Engineer: The target is a DUF4926 domain-containing protein from Cyanophyceae: MKTPQLLDTIAIVKPISIDRLSLMESEYEFNGTLPVGLVGTIVNIHEHNREIDYLVEFADSDGCEFAIAYLQASEFITLQYELTAA

The starting antibody Fv is: VH: QVQLVQSGAEVKKPGASVKVSCKASGYTFTKFLINWMRQAPGQGLEWMGWIIPLVGYTTYADKFQGRVTFTLDTSISTAYMELSRLRSDDTAVYYCARVAGDFSSELGYWGQGTLVTVSS VL: DVVMTQSPLSLPVTLGQPASISCRSSQSLQDGPTVNYLHWYLQKPGQSPQLLIYLASNRASGVPDRFSGSGSGTDFTLKISRVEAEDVGVYYCMQNPGVTYTFGQGTKLEIK

The predicted pose of the binder on its target:
Amino acid sequence: MKTPQLLDTIAIVKPISIDRLSLMESEYEFNGTLPVGLVGTIVNIHEHNREIDYLVEFADSDGCEFAIAYLQASEFITLQYELTAA
Amino acid sequence: QVQLVQSGAEVKKPGASVKVSCKASGYTFTKFLINWMRQAPGQGLEWMGWIIPLVGYTTYADKFQGRVTFTLDTSISTAYMELSRLRSDDTAVYYCARVAGDFSSELGYWGQGTLVTVSS
Amino acid sequence: DVVMTQSPLSLPVTLGQPASISCRSSQSLQDGPTVNYLHWYLQKPGQSPQLLIYLASNRASGVPDRFSGSGSGTDFTLKISRVEAEDVGVYYCMQNPGVTYTFGQGTKLEIK
């Protein structure tokens, strides 16, 4: 188990509400959340008062950034494939 | 159109295992996680866990940890739930489900259910 | 561990009359000022659950406007303004603000 690092690919393990997102287009209005399992990239790491926040960038199917959010380590997993023999 | 089609009903004896399949169609299988639930006769819904098809990462509800295994065959867009060491109180309808859409946390698409009967 | 408590568990209703179902969570389901991770499902006899209300108050596509949801934090309500015969079944609340999902016990709605 390693500490999340810049440019790590992650998947969220809980929903992330629209209230916590910064959207690329301000005219977007949607009544929802980012779903569990959505993949993003850590683009910044910020420590304040011994708490670490991870700025995560989410991209659409065309590779265009559509949202960013600060996440805690408990809200995602790093995608490091673990090969398990069957 | 999104569809989740499950395998047929099964009858098992206590101590056996069962493997239920959930075949997805109408979307990119690896885009959304698959949830598993069950419902004992006359009882409520109970969440068993989920799997992220893109990477095979699993989370199991504490109650089922050690007895349940989620697996995939991405080549046929199919998720599997295997429950081992069956007991009579595992008799239930088992469901797979997917979130409603790209910006959704709610379960919007459900399989038709698979009745598993465990009888001595 | 989040506990979801529905009341009532049995709800006999006269056709055409209103119905109200309560769901209480042991922990807040609120995430920020506007989002509550509480959803309502109807399971009609012999069918899989179907989504009625998502994020506390939003009707799913195709759901009649006689269904409405309200509440925030720990206390949520589903209302049916005029019960119709097709509304018979078991209603579940479900929460998912974190990793795990939890359903309420269910409320069986019957026409008396």
């Amino acid at each position: 188990m390693k500490t999340p690092q810049l440019l790590d690919t992650i998947a969220i393990v809980k929903p992330i509400s629209i209230d916590r997102l910064s959207l690329m287009e301000s005219e977007y209005e949607f009544n929802g959340t980012l779903p569990v399992g959505l993949v993003g990239t850590i683009v910044n790491i910020h420590e304040h008062n011994r708490e670490i926040d991870y700025l995560v960038e989410f991209a659409d199917s065309d590779g265009c950034e559509f949202a960013i959010a600060y996440l805690q380590a408990s809200e995602f997993i790093t995608l490091q494939y673990e090969l398990t023999a069957a | 159109q999104v569809q989740l089609v499950q395998s047929g009903a099964e009858v098992k004896k206590p101590g056996a295992s069962v493997k239920v399949s959930c075949k997805a169609s109408g979307y990119t299988f690896t885009k959304f996680l698959i949830n598993w639930m069950r419902q004992a006769p006359g009882q409520g819904l109970e969440w068993m866990g989920w799997i992220i098809p893109l990477v095979g990462y699993t989370t199991y509800a504490d109650k089922f940890q050690g007895r349940v295994t989620f697996t995939l065959d991405t080549s046929i867009s199919t998720a599997y739930m295997e429950l081992s060491r069956l007991r009579s109180d595992d008799t239930a309808v088992y469901y797979c489900a997917r979130v409603a859409g790209d910006f959704s946390s709610e379960l919007g698409y459900w399989g038709q259910g698979t009745l598993v009967t465990v009888s001595s | 561990d989040v506990v979801m408590t529905q009341s009532p568990l049995s709800l006999p209703v006269t056709l055409g009359q209103p119905a109200s179902i309560s769901c209480r969570s042991s922990q807040s389901l609120q995430d920020g000022p506007t989002v509550n991770y509480l959803h309502w499902y109807l399971q009609k006899p012999g069918q899989s659950p179907q989504l009625l209300i998502y994020l506390a108050s939003n009707r799913a596509s195709g759901v009649p406007d006689r269904f409405s949801g309200s509440g925030s934090g720990t206390d949520f309500t589903l209302k049916i303004s005029r019960v119709e015969a097709e509304d018979v079944g078991v209603y579940y609340c479900m929460q998912n603000p974190g990793v795990t999902y939890t359903f309420g016990q269910g409320t069986k709605l019957e026409i008396k």

Analyst: All structures and binding outcomes here are computed predictions, and none has been measured.

Engineer: Take L:D31E/L:P97I, numbering each chain sequentially, with H: for heavy, L: for light and target residues unprefixed. L:Asp31 hydrogen-bonds through its backbone to Ser17, and L:Pro97 grazes Lys14 and Pro15. Is this a stronger binder?

Analyst: Yes, it is predicted to be stronger and becomes the parent. L:Glu31 forms salt bridges with Lys14 and Arg20 and adds hydrogen bonds to Ser17, though it lies near Glu75. L:Ile97 stays marginal. Glutamate's longer reach probably helps, but the swaps aren't separated.

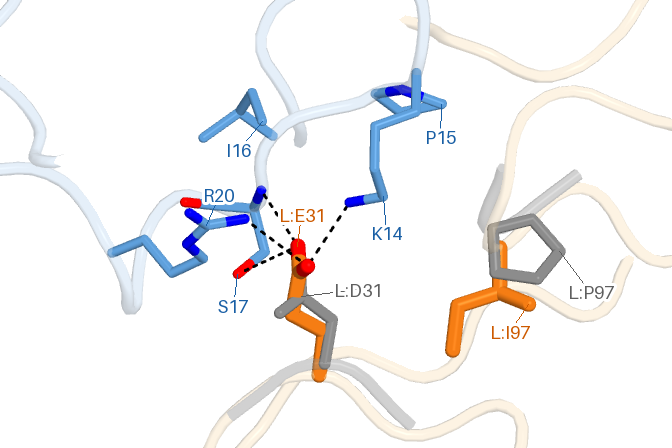
L:D31E/L:P97I, with old side chains gray, new ones orange, and target residues including Lys14, Ser17 and Arg20 blue. Throughout, dashed lines are the polar contacts of just the one model drawn; only those that persist from model to model count as bonds in the text.

Engineer: L:Pro33 rests against Asp19, and L:Tyr101 brushes Val36. Would L:P33Y/L:Y101L hold on more firmly?

Analyst: No, the modelled grip is about the same, so the parent stays. L:Tyr33 makes a backbone hydrogen bond to Asp19, L:Leu101 has no lasting contact, and H:Ile52 leaves Val36. These small changes may balance.

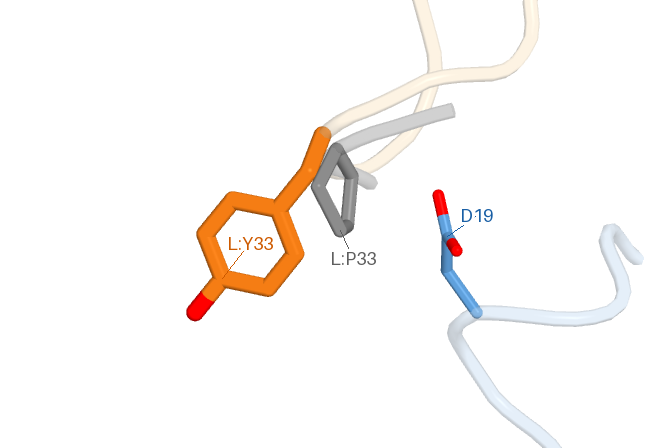
L:P33Y beside Asp19.

Engineer: How does H:D102L/L:V99W affect recognition? H:Asp102 skims Thr33 and Pro35, while L:Val99 sits against Val13.

Analyst: Predicted recognition suffers. H:Leu102 meets Leu38 and Asp60, and L:Trp99 covers Pro15, Pro35 and Val36. However, the antibody shifts, costing H:Phe103 its Leu34 contact and backbone bond to Thr33. The added bulk may force that move.

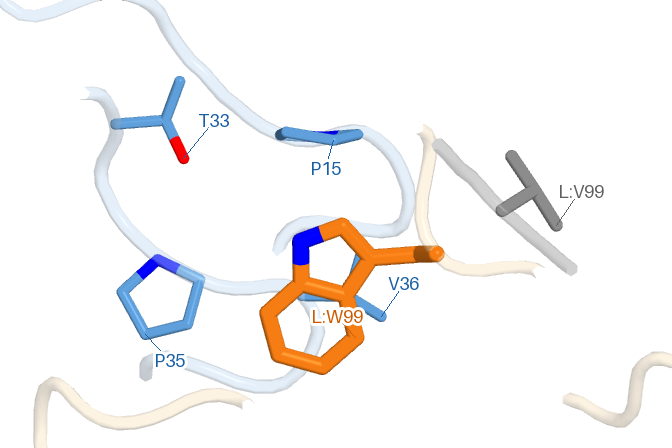
L:V99W near Pro15, Pro35 and Val36, with the parent laid onto the new pose.

Engineer: H:Val55 touches Leu79. L:Tyr37 lies against Pro15, Ser17 and Thr33, hydrogen-bonding to the backbone of the first two. Is H:V55W/L:Y37Q stronger?

Analyst: No, it is predicted to be far weaker, with no reliable placement on the target. Either crowding near Leu79 or losing the tyrosine ring could be responsible.

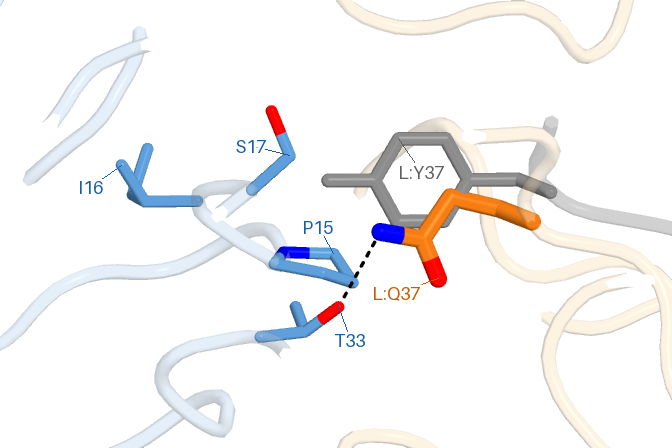
L:Y37Q with Pro15, Ser17 and Thr33.

Engineer: Would L:Y37S alone, replacing that same ring and its hydrogen bonds, hold more firmly?

Analyst: No, far less firmly in the prediction, again without a trustworthy pose. Serine is probably too small to cover the surface from Pro15 to Thr33.

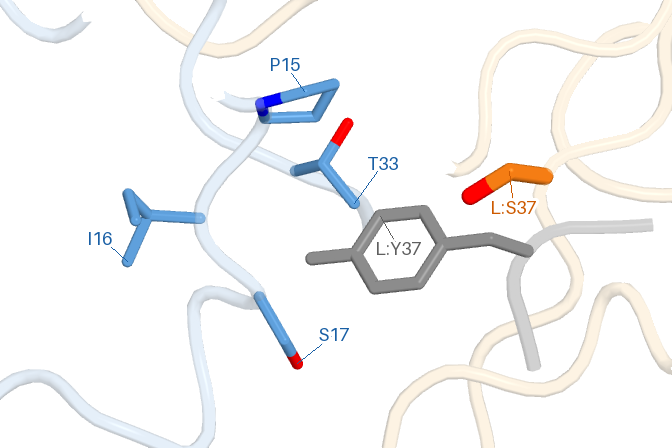
L:Y37S with Pro15, Ser17 and Thr33.

Engineer: What does L:E31N do to recognition? The glutamate pairs with Lys14 and Arg20 and bonds to Ser17.

Analyst: Computed recognition suffers badly, and no dependable pose emerges. Asparagine is shorter and neutral, which suggests that reach, charge or both matter here.

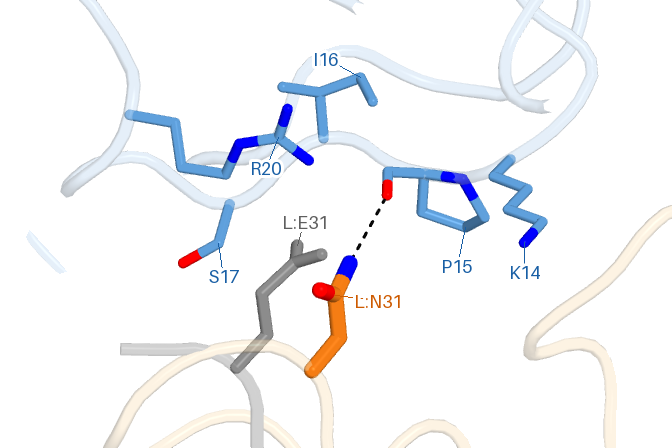
L:E31N with Lys14, Ser17 and Arg20.

Engineer: H:S105G/L:E31M replaces that salt-bridging glutamate and a serine touching Pro15. Is it a stronger binder?

Analyst: No, it is expected to be far weaker, and its placement is uncertain. Methionine has length but cannot form salt bridges, a plausible cause, though glycine may also loosen the heavy-chain loop.

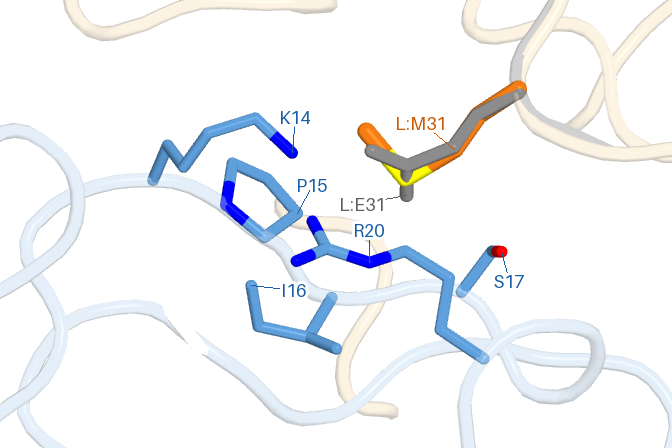
L:E31M laid onto the parent's pose, near Lys14, Ser17 and Arg20.

Engineer: Back to the tyrosine against Pro15, Ser17 and Thr33. Would L:Y37F hold more firmly?

Analyst: Yes, the predicted hold is firmer, and this becomes the parent. L:Phe37 keeps all three packing contacts without the hydrogen bonds, and L:Ile97 gains a backbone bond to Lys14. Given the serine and glutamine designs, the ring seems to be what counts. The hydroxyl may not repay the cost of shedding its water.

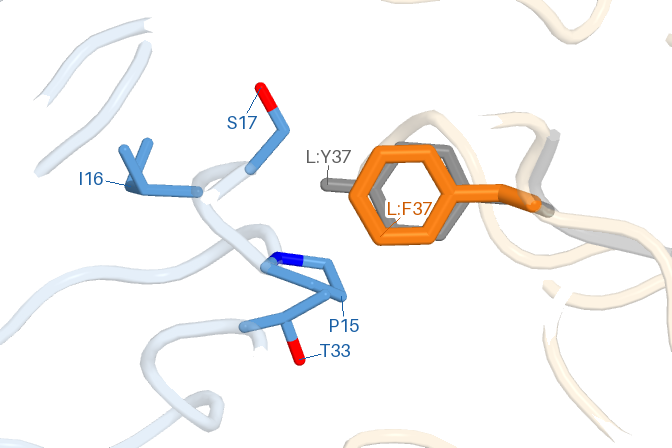
L:Y37F with Pro15, Ser17 and Thr33.

Engineer: How does recognition respond to H:L33A/H:P53V? H:Leu33 leans on Val36, and H:Pro53 has no consistent target contact.

Analyst: Modelled recognition improves, and both swaps join the parent. H:Ala33 only grazes Val36, H:Val53 stays off the target, and H:Ser104 regains a backbone bond to Thr33 seen in the starting design. The swapped residues' own contacts don't explain the gain.

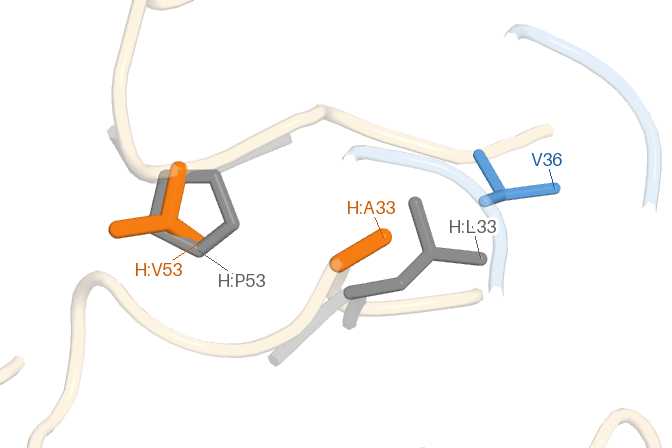
H:L33A/H:P53V with Val36.

Engineer: H:Ser104 now has that bond, and L:Gly98 lightly touches Val13, Lys14 and Pro15. Is H:S104P/L:G98E stronger?

Analyst: No, predicted binding is much weaker. H:Pro104 loses the Thr33 bond, L:Glu98 finds no stable partner, and L:Glu31 loses its backbone-mediated bonds with Ser17. Proline's rigidity and missing amide hydrogen may be to blame, although the new glutamate could contribute.

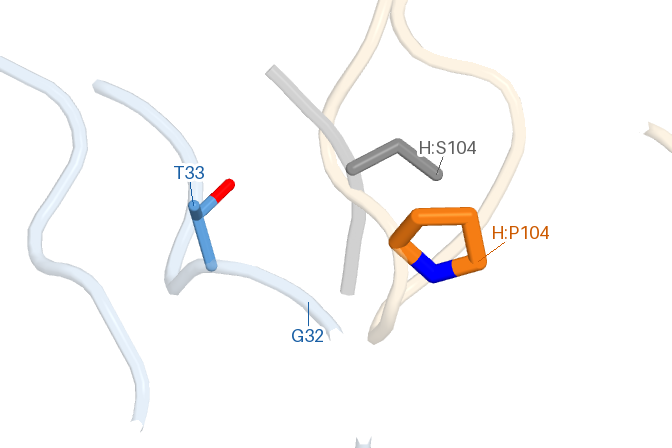
H:S104P beside Gly32 and Thr33.

Engineer: Would H:S104L/L:E31Q grip more firmly? It replaces the serine bonded to Thr33 and the glutamate bridging Lys14 and Arg20.

Analyst: No, far less firmly, as modelled. H:Leu104 keeps the backbone bond, and L:Gln31 hydrogen-bonds to Pro15, Ser17 and Arg20, but both salt bridges disappear, as does L:Ile97's bond to Lys14. Alongside asparagine and methionine, this points to charge, though leucine's share is unknown.

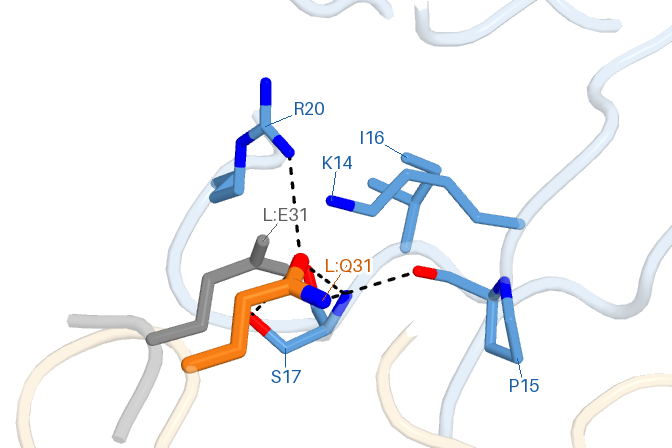
L:E31Q with Lys14, Ser17 and Arg20.

Engineer: L:Val35 touches Ser17 and bonds through its backbone to Asp19, while L:Val99 meets Val13. What happens to recognition with L:V35I/L:V99D?

Analyst: It is predicted to suffer. L:Ile35 adds packing against Ile18 and Asp19, but L:Asp99 scarcely reaches Val13 and Lys14. Trading a hydrophobic contact for a poorly paired charge probably outweighs the extra packing.

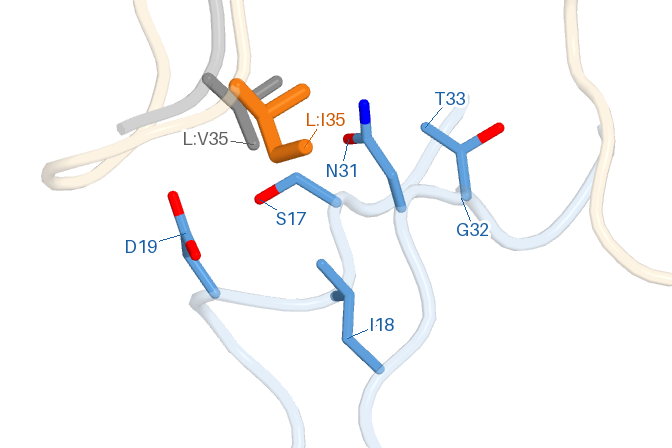
L:V35I near Ser17, Ile18 and Asp19.

Engineer: L:Asn58 hydrogen-bonds to Asn31, and L:Tyr101 brushes Pro15 and Val36. Is L:N58R/L:Y101F stronger?

Analyst: No, it is expected to bind about as well, so the parent stands. L:Arg58 lies against Asn31 and bonds to its backbone, while L:Phe101 has no persistent contact. One hydrogen bond apparently substitutes for another.

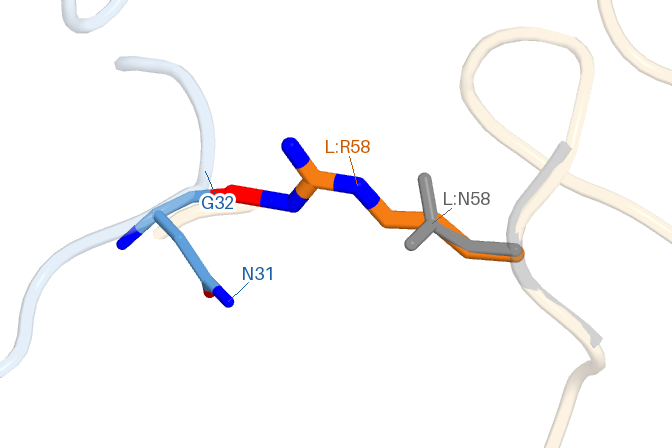
L:N58R beside Asn31 and Gly32.

Engineer: Would L:G98N, at the glycine skimming Val13, Lys14 and Pro15, tighten the hold?

Analyst: No, the computed hold is about as firm as before, and the parent is kept. L:Asn98 only brushes Lys14 and Pro15, seemingly adding little.

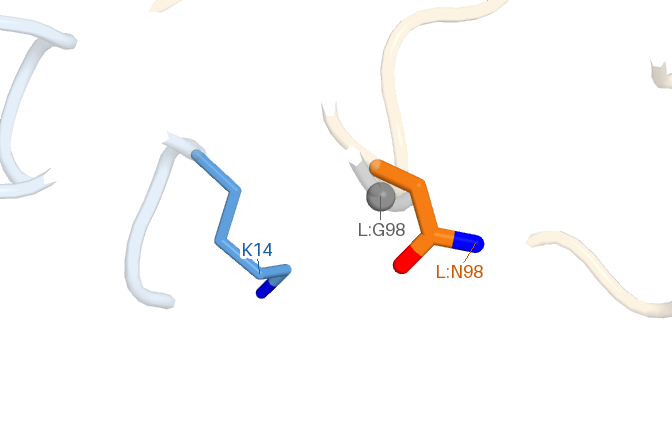
L:G98N beside Lys14.

Engineer: How does H:Y57W/L:G32N affect recognition? H:Tyr57 rests on Ile77, and L:Gly32 grazes Asp19.

Analyst: Predicted recognition worsens. H:Trp57 still meets only Ile77, L:Asn32 skims Ser17, Asp19 and Arg20, and neighbouring L:Glu31 loses the bond from its backbone to Ser17. Glycine may permit the loop shape that bond needs, but neither swap is isolated.

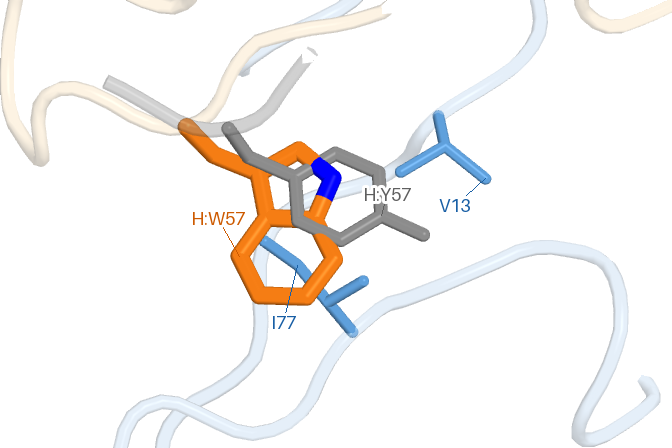
H:Y57W with Val13 and Ile77.

Engineer: Is L:Y101T stronger, replacing the tyrosine at the fringe of Pro15 and Val36?

Analyst: No, modelled binding is about the same, leaving the parent unchanged. L:Thr101 makes no regular contact, like leucine and phenylalanine before it, so this position appears tolerant.

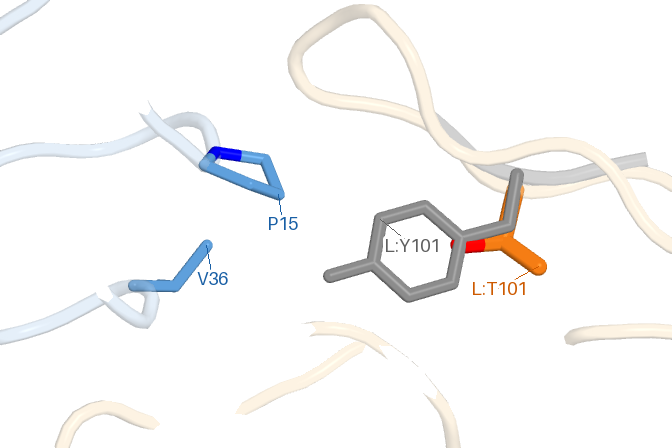
L:Y101T with Pro15 and Val36.

Engineer: H:Asp102 skims Thr33 and Pro35, while H:Ser105 touches Pro15 and bonds to Thr33 through both backbone and side chain. Would H:D102V/H:S105Q hold more firmly?

Analyst: No, the predicted hold is far weaker. H:Val102 remains peripheral. H:Gln105 contacts Pro15 and Pro35 and hydrogen-bonds to Thr33 and Leu34, but its backbone bond to Thr33 goes, as does L:Ile97's to Lys14. Glutamine may strain the loop, though the contacts don't fully explain so large a drop.

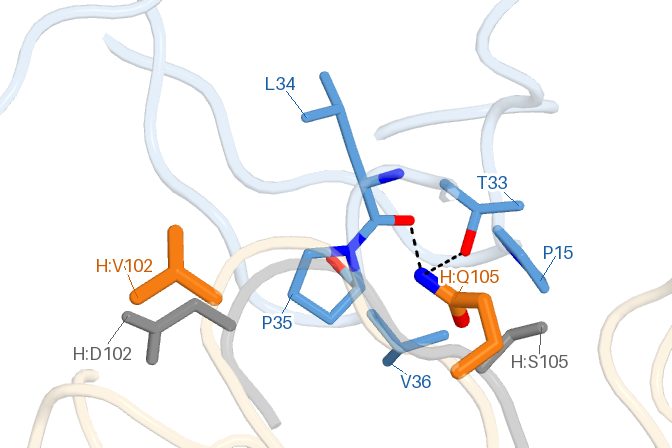
H:D102V/H:S105Q with Pro15, Thr33, Leu34 and Pro35.

Engineer: Which design ranks highest overall?

Analyst: The one carrying L:D31E/L:P97I, L:Y37F and H:L33A/H:P53V. It has a confidently modelled interface and is predicted to bind far better than the start: VH: QVQLVQSGAEVKKPGASVKVSCKASGYTFTKFAINWMRQAPGQGLEWMGWIIVLVGYTTYADKFQGRVTFTLDTSISTAYMELSRLRSDDTAVYYCARVAGDFSSELGYWGQGTLVTVSS VL: DVVMTQSPLSLPVTLGQPASISCRSSQSLQEGPTVNFLHWYLQKPGQSPQLLIYLASNRASGVPDRFSGSGSGTDFTLKISRVEAEDVGVYYCMQNIGVTYTFGQGTKLEIK

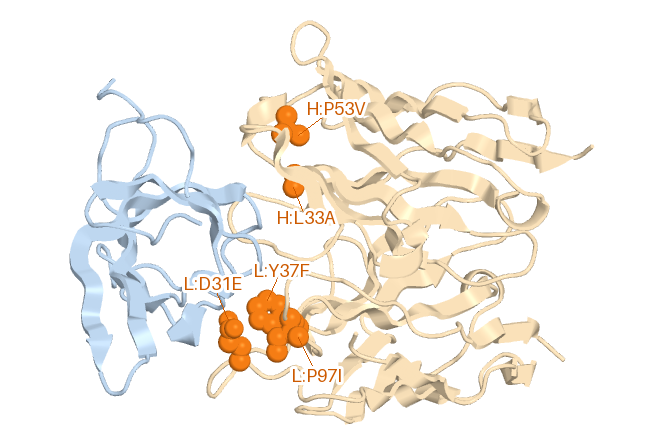
The whole final complex, with the target pale blue, the binder pale orange and side chains differing from the start as orange spheres.

Engineer: What does this target want from a binder?

Analyst: The predictions favor glutamate at L:31, reaching Lys14, Arg20 and Ser17, and an aromatic ring at L:37, preferably phenylalanine, over Pro15, Ser17 and Thr33. In the favored pose, H:Phe103 lies against Phe30, Leu34 and Phe66 and joins the small H:Ser104 and H:Ser105 in hydrogen-bonding to Thr33. H:Trp50, H:Ile52, H:Val55, H:Tyr57 and L:Val99 cover hydrophobic Val13, Val36, Ile77 and Leu79.

They disfavor neutral residues at L:31 and small polar ones at L:37. On the less certain evidence of paired swaps, they also discourage bulk or charge at L:99 and changes to H:102, H:104 or H:105. L:101 looks forgiving, and extra contacts seem to offer little when they cost existing backbone hydrogen bonds.